# Designing a minibinder against a Sigma24 family sigma subunit

A tryptophan juts from a helix of the target, offering a broad aromatic face and a ring nitrogen that can donate a hydrogen bond. Around it lie a second tryptophan, two isoleucines and a mix of polar and charged side chains. This site belongs to a Sigma24 family specialized sigma subunit of DNA-directed RNA polymerase from Lactobacillales.

Target sequence: MISRYKIAEAWSKQKLVAGALKSAHVYRSYTDYEDLFQEGILVYAKCLASRDPHLSDEEVDRLAFKKVLWRTLDLLKKNQRRSDHQQSLEAAFLLPAKPAEWPLALKIAWKQLPDLEKIVLGQNLIQGYSLKETADLLNLPYRTTSRIKKQALEKLRQQLE

Starting minibinder, 67 residues: NEIAERLIRRYERELRKGMPFSEARKLYKEIVKEAKKKGADSIDFLRKMTNLGVFFYLYGPSYFRSQ

Structure prediction before any mutation:
């Protein structure tokens, strides 16, 4: 249970939540904006309530931003109208900038991915090939390659939750 | 395929020496391009190359720990 003080703290810093929604391309004109925003506030409050005392406020906020963004993208996925662009943004936030920051569970999940999923993620997200270049190399349609990327990212994302 | 295995060994050897990530990306693309030109770019080759690239990404020049 989250205290009302932590919820109030999250509201006082609501720009973090607004920024996460904007990063997911959820703008104030979106029909369900207020519902997504309120969920983001609750996620942020949970991060504040369960923060690691050894992390700085900035580090806590960076982690909270990622959790709000991931939660927003997950809720949008249930709508089944998510774009490949939103999946690319999700990928950027799932894969750490520094290799040593990968948790053990993510390393294990990577090893268990089917070959095509590994190749698509490795080339597109690590080696810098565009998704079109990746599709061309694999002799696959772009839409097929995009679907493979989506499936791979979902498998990896599940290991972070 | 002997060509594929030679290219994979070359990639691994150069990565173990250490290099910036940008140079590792260039090397990856050069080797994949050569493999494609020589008909050695099988799924098995690409899987092995992908695993080595991810290994380098995880353990990079600052944190090479597989020694």
């Amino acid at each position: 249970m989250i205290s009302r003080y932590k919820i109030a703290e999250a509201w006082s810093k609501q720009k973090l939540v607004a920024g996460a929604l904007k990063s997911a391309h959820v703008y104030r004109s979106y029909t369900d904006y207020e519902d997504l925003f309120q969920e983001g506030i609750l996620v942020y409050a949970k991060c504040l309530a369960s923060r690691d005392p050894h992390l700085s406020d900035e580090e806590v906020d960076r982690l909270a931003f990622k959790k709000v963004l991931w939660r927003t993208l997950d809720l949008l996925k249930k709508n089944q109208r998510r774009s490949d662009h939103q999946q690319s943004l999700e990928a950027a936030f799932l894969l750490p900038a520094k290799p040593a920051e990968w948790p053990l569970a993510l390393k294990i999940a990577w090893k268990q991915l089917p070959d095509l999923e590994k190749i698509v993620l490795g080339q597109n997200l690590i080696q810098g090939y565009s998704l079109k270049e990746t599709a061309d190399l694999l002799n696959l349609p772009y839409r097929t390659t995009s679907r493979i990327k989506k499936q791979a990212l979902e498998k990896l994302r599940q290991q972070l939750e | 395929n002997e060509i594929a295995e030679r290219l994979i060994r070359r990639y691994e050897r150069e990565l173990r020496k250490g290099m910036p990530f940008s140079e590792a990306r260039k090397l990856y693309k050069e080797i994949v391009k050569e493999a494609k030109k020589k008909g050695a770019d099988s799924i098995d080759f690409l899987r092995k190359m992908t695993n080595l690239g991810v290994f380098f990404y995880l353990y990079g020049p600052s944190y090479f720990r597989s020694q």

Every structure and binding outcome here comes from computation, with no experimental measurement behind it.

The binder starts with two helices against the target. On its helix 2, R25 hydrogen bonds to the backbone of target I126, while Y28, K29 and V32 cover target Q123, Q127, Y129 and L137. On its helix 3, R47 forms a salt bridge with target D115, and L46, T50, V54, Y57 and L58 line a hydrophobic stretch made of target I119, I126, W102 and that central tryptophan, W110.

Each round makes one substitution in the binder and compares it with the reference, the best design so far.

## Round 1: G53→L

G53→L, in helix 3, ranks lower than the starting design. Glycine only grazes target I126 and Q127, and leucine rests against both. Despite some gains elsewhere, binder R25 loses its hydrogen bond to the target backbone, Y28 leaves target Q123, and T50 leaves target K118. The added bulk may wedge the surfaces apart.

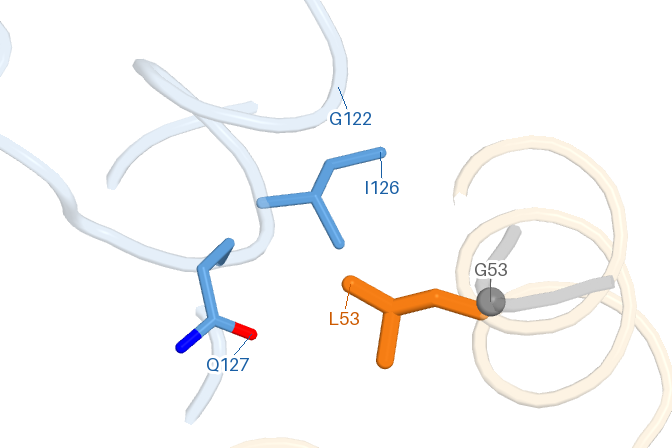
G53→L beside target G122, I126 and Q127, with the old side chain gray, the new one orange and target residues blue. Only one of the repeated predictions is pictured each time, with dashes for its possible hydrogen bonds; the text counts only contacts that most of the models share.

## Round 2: Y28→E

With Y28→E, in helix 2, predicted affinity is far lower. The tyrosine spreads across target Q123, Q127 and Y129, whereas the glutamate variant has no reliably modelled binding position. A flexible, charged side chain is probably a poor stand-in for that flat ring.

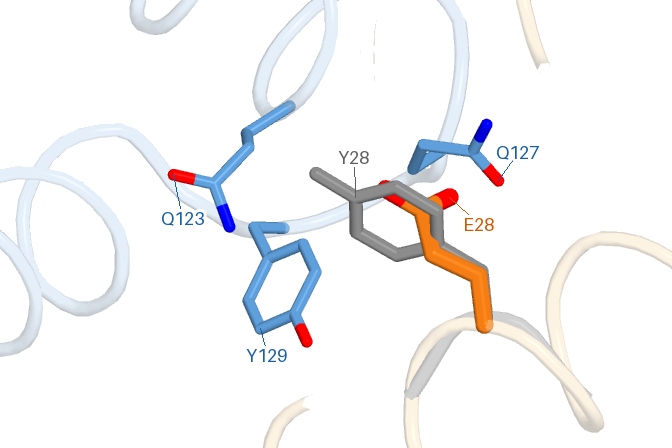
Y28→E overlaid on the earlier pose, with target Q123, Q127 and Y129.

## Round 3: Y28→F

Computed binding goes down with Y28→F. Phenylalanine keeps the ring against target Q127 and Y129 but gives up Q123. Binder T50 and V54 also lose touch with target K118 and W102, respectively. Only the hydroxyl is removed, which suggests that it helps seat the ring near the target's glutamines.

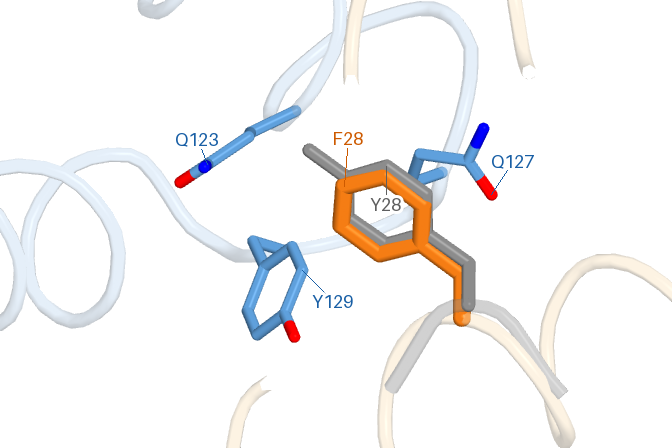
Y28→F next to target Q123, Q127 and Y129.

## Round 4: Y28→L

Y28→L ranks far lower. The complex becomes too uncertain to show what replaces tyrosine's contacts with target Q123, Q127 and Y129. Leucine is hydrophobic but shorter and branched, so greasiness alone appears insufficient here.

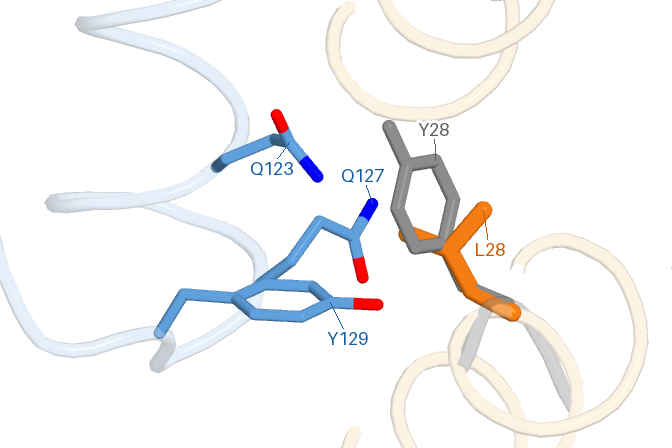
Y28→L placed on the earlier pose, beside target Q123, Q127 and Y129.

## Round 5: R25→Y

The modelled interface deteriorates sharply with R25→Y, in helix 2. Arginine lies along target Q127 and hydrogen bonds to the backbone of I126, while the variant cannot be placed with confidence. Tyrosine can also donate a hydrogen bond, but its rigid ring probably cannot follow arginine's path to the backbone.

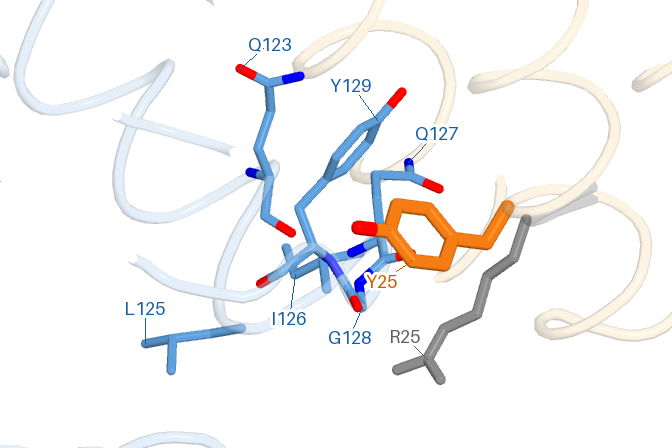
R25→Y overlaid on the earlier pose, near target I126, Q127 and Y129.

## Round 6: Y11→K

Y11→K, in helix 1, sends computed binding down steeply. The tyrosine only brushes target Q127, yet replacing it leaves no dependable binding arrangement. So faint a contact does not explain the loss. The ring may instead help hold the binder's own helices together.

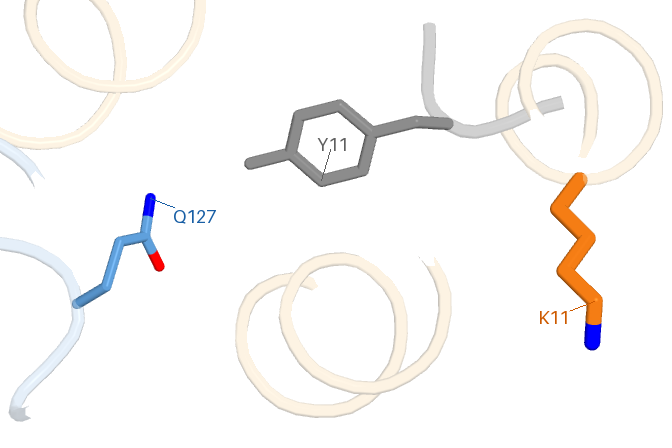
Y11→K placed on the earlier pose, with target Q127.

## Round 7: R25→D

Predicted affinity is much lower for R25→D. No trustworthy pose emerges to compare with arginine's hold on target I126 and Q127. Aspartate is short and, when charged, cannot donate a hydrogen bond to a backbone carbonyl. Like the tyrosine result, this points to a need for a long, flexible donor.

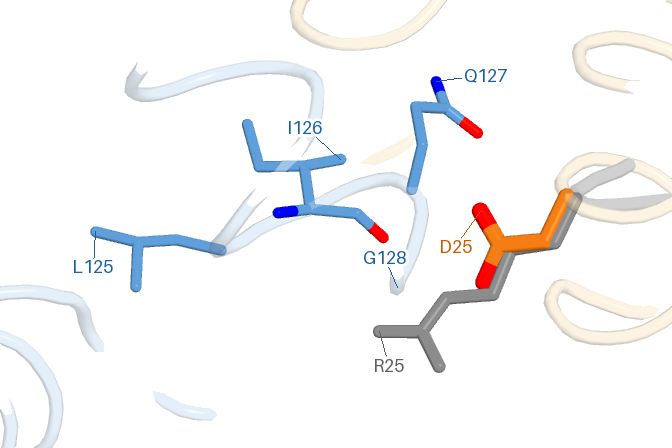
R25→D overlaid on the earlier pose, beside target L125, I126, Q127 and G128.

## Round 8: G53→N

G53→N ranks far below the reference. Glycine sits at the edge of contact with target I126 and Q127, and with asparagine the binder's placement is unresolved. Both a hydrophobic and a polar side chain have now lost here, suggesting that space is the constraint.

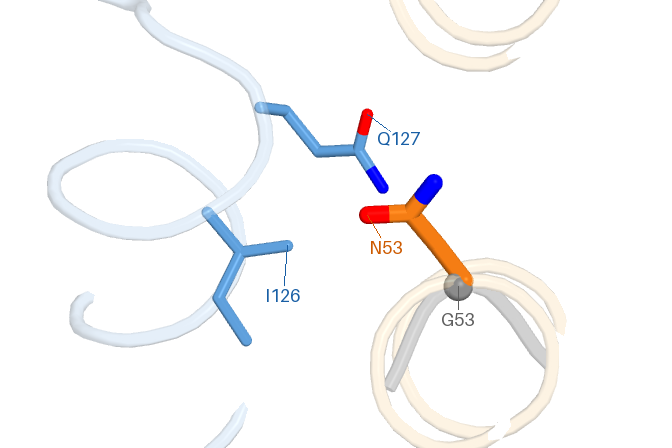
G53→N placed on the earlier pose, near target I126 and Q127.

## Round 9: Y28→S

With Y28→S, computed binding goes a long way down. The variant yields no convincing complex. Serine keeps a hydroxyl but holds it close to the backbone, and presumably cannot span target Q123, Q127 and Y129 as tyrosine does.

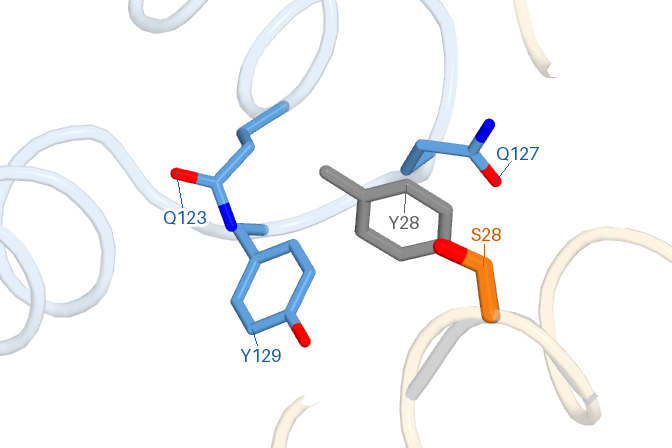
Y28→S overlaid on the earlier pose, with target Q123, Q127 and Y129.

## Round 10: Y28→N

The modelled interface deteriorates badly with Y28→N. An amide could in principle pair with target Q123 or Q127, both touched by the tyrosine, but no reliable pose results. Polarity without the ring's reach and area seems inadequate.

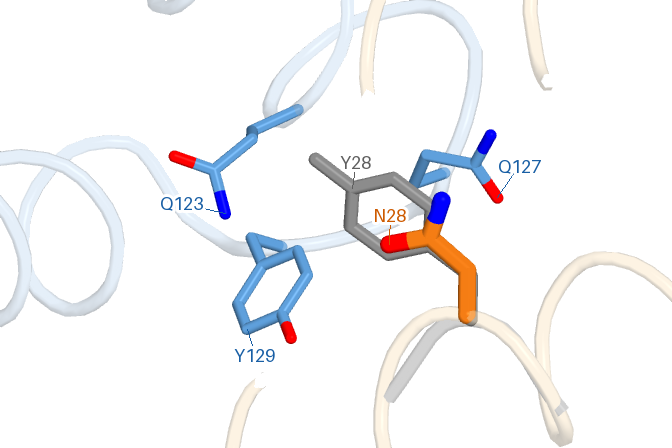
Y28→N placed on the earlier pose, beside target Q123, Q127 and Y129.

## Round 11: T50→Y

T50→Y, in helix 3, has far lower predicted affinity. Threonine nestles among target W110, K118 and I119, whereas the tyrosine variant has no well-defined position on the target. The ring is probably too large for that recess. The starting design remains the reference.

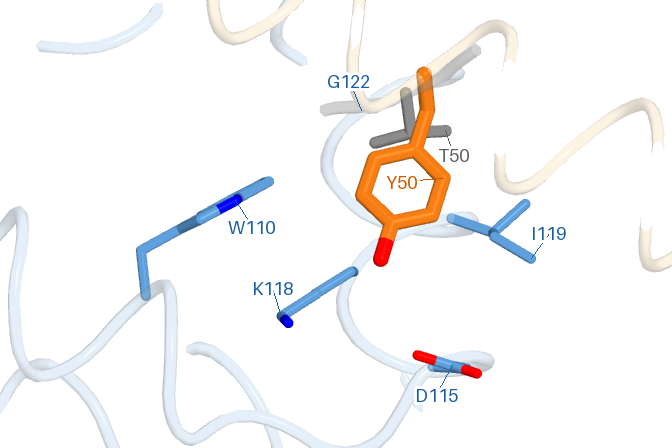
T50→Y among target W110, D115, K118, I119 and G122.

## Round 12: Y57→K

Y57→K, in helix 3, ranks higher and becomes the reference. Lysine leans on target I126 just as tyrosine did, and binder I43 gains a contact with target D115.

Lysine's hydrocarbon stem can cover a hydrophobic residue while its charged tip stays in water, which may be why the ring is dispensable. It makes no new salt bridge, though, and the contacts do not fully explain the gain.

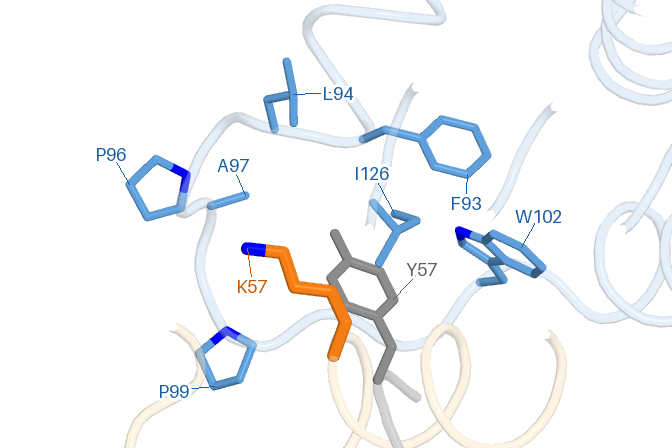
Y57→K with target residues including P99, W102 and I126.

## Round 13: K29→T

K29→T, in helix 2, ranks far lower than the new reference. Lysine lies against target Y129, while threonine hydrogen bonds to it and the binder shifts. Binder F21 slides from target I126 to Q127, and R25 trades its hold on target I126 and Q127 for contacts with Y129. The new hydrogen bonds apparently do not repay the loss of the original arrangement.

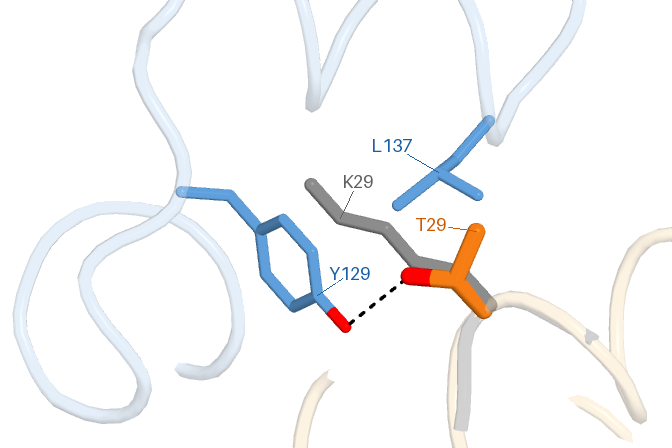
K29→T near target Y129 and L137, with the old binder overlaid on the new pose.

## Round 14: L46→Q

Computed binding goes down sharply with L46→Q, in helix 3. Glutamine still touches target I119, but the binder moves. Its Y28 loses both packing and a hydrogen bond that it makes with target Q123 in the current reference, and its I43 leaves target D115. A polar amide probably sits less comfortably than leucine against the target's isoleucine.

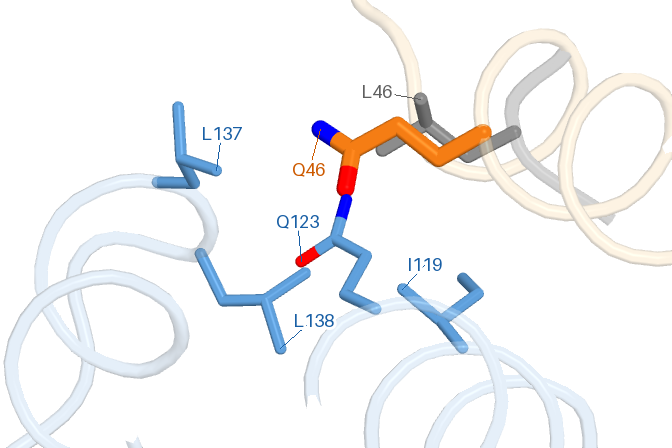
L46→Q beside target I119, Q123, L137 and L138.

## Round 15: Y11→T

For Y11→T, predicted affinity is much lower. As with lysine, removing a ring that hardly reaches target Q127 leaves the whole complex uncertain. The interface contacts again offer little explanation, but both results fit a role for binder Y11 in supporting the fold.

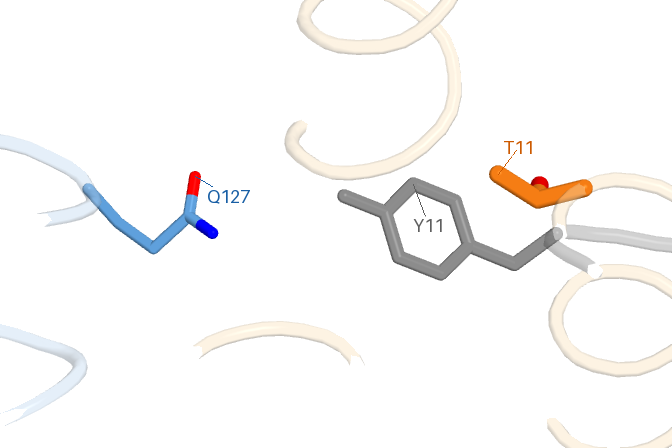
Y11→T overlaid on the earlier pose, with target Q127.

## Round 16: T50→M

The modelled interface deteriorates greatly with T50→M. Methionine keeps target W110 but exchanges K118 and I119 for G122, Q123 and Q127. Reaching more of the target brings no benefit here. Taken with the tyrosine result, this suggests that the position suits a compact side chain.

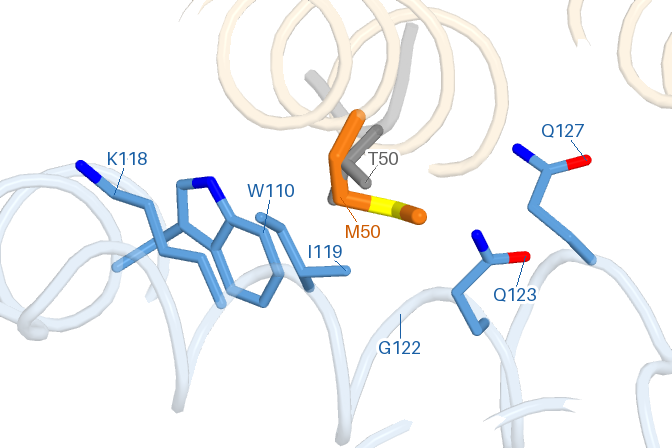
T50→M among target W110, K118, I119, G122, Q123 and Q127.

## Round 17: I43→L

I43→L, in helix 3, ranks lower. Both side chains touch target I119, but leucine meets L116 in place of D115. The two are isomers, so the difference probably lies in shape: isoleucine branches nearer the backbone and may fit this spot more closely.

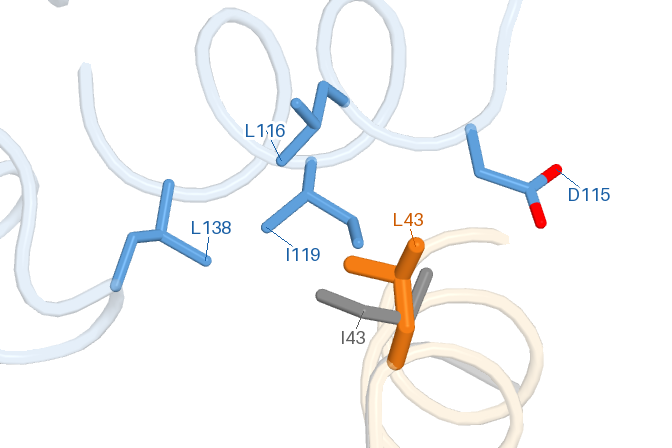
I43→L next to target D115, L116, I119 and L138.

## Round 18: Y28→F

Y28→F, now in the binder carrying K57, gives far lower predicted affinity. Phenylalanine still touches target Q123 and Y129, but cannot hydrogen bond to Q123, and swaps Q127 for L137. The binder shifts, with its F21 moving from target I126 to Q127 and its R25 leaving target I126 and Q127 for Y129 and a salt bridge with E133.

The loss is larger than in round 3, plausibly because the hydroxyl makes a defined hydrogen bond in this reference.

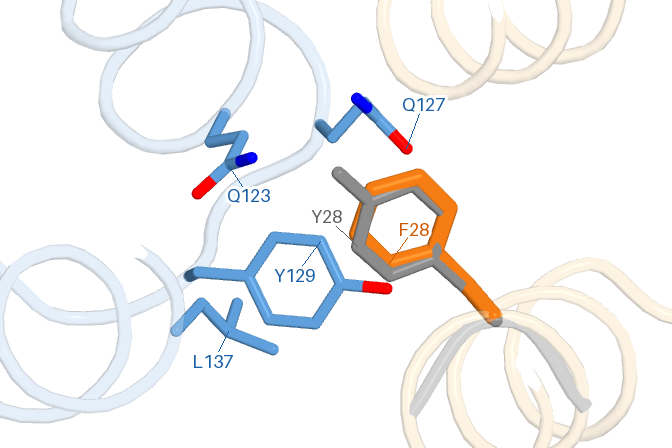
Y28→F near target Q123, Q127, Y129 and L137, with the old binder overlaid on the new pose.

## Round 19: N51→D

Computed binding goes up with N51→D, in helix 3, and the substitution is kept. Asparagine hydrogen bonds to target W110. Aspartate preserves that bond and adds a salt bridge with target K118, while binder Y59 gains a hydrogen bond to target K107.

The likely advantage is a useful charge with almost no change in shape, since a carboxylate can accept tryptophan's hydrogen bond while also attracting the nearby lysine.

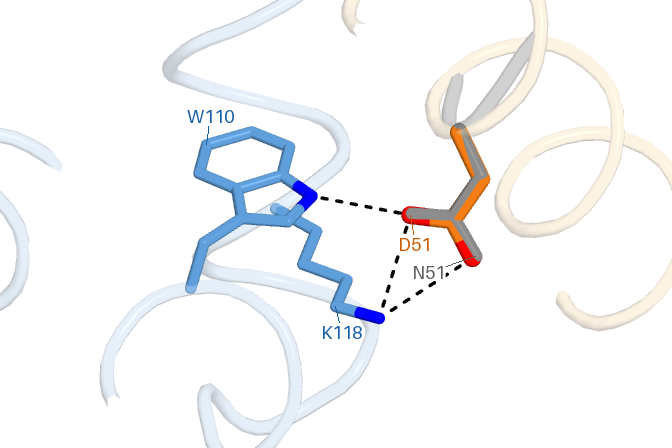
N51→D beside target W110 and K118, with the old binder overlaid on the new pose.

## The final design: N51→D + Y57→K

The best design carries N51→D + Y57→K. It ranks far higher than the start, and its interface is predicted with confidence.

Final sequence: NEIAERLIRRYERELRKGMPFSEARKLYKEIVKEAKKKGADSIDFLRKMTDLGVFFKLYGPSYFRSQ

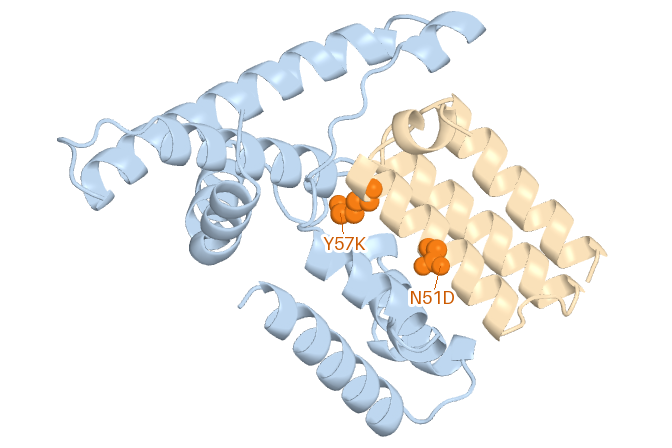
The whole final complex, with the target pale blue, the binder pale orange and the side chains of N51→D + Y57→K as orange spheres.

## What this target wants from a binder

On binder helix 2, the predictions favor arginine at 25, reaching the backbone of target I126, and tyrosine at 28, with its ring across target Q123, Q127 and Y129 and its hydroxyl bonded to Q123. Lysine is preferred to threonine at 29, against target Y129. Binder F21 and V32 flank this group, though neither was varied.

On helix 3, they favor closely fitting side chains: isoleucine at 43 and leucine at 46 against target I119, a compact threonine at 50 beside target W110, and glycine at 53. Binder V54, F55 and L58, also unvaried, cover the target's two tryptophans. Charges border this core, with binder R47 paired to target D115 and D51 engaging target W110 and K118. At 57, lysine is preferred to tyrosine against target I126.

The predictions disfavor added bulk at binder positions 50 and 53, a polar amide at 46, and every replacement tried for R25, Y28 and Y11, even though Y11 scarcely meets the target. Extra contacts that come at the cost of R25's bond to the target backbone rank lower, while the favored substitutions keep the existing interactions and add to them.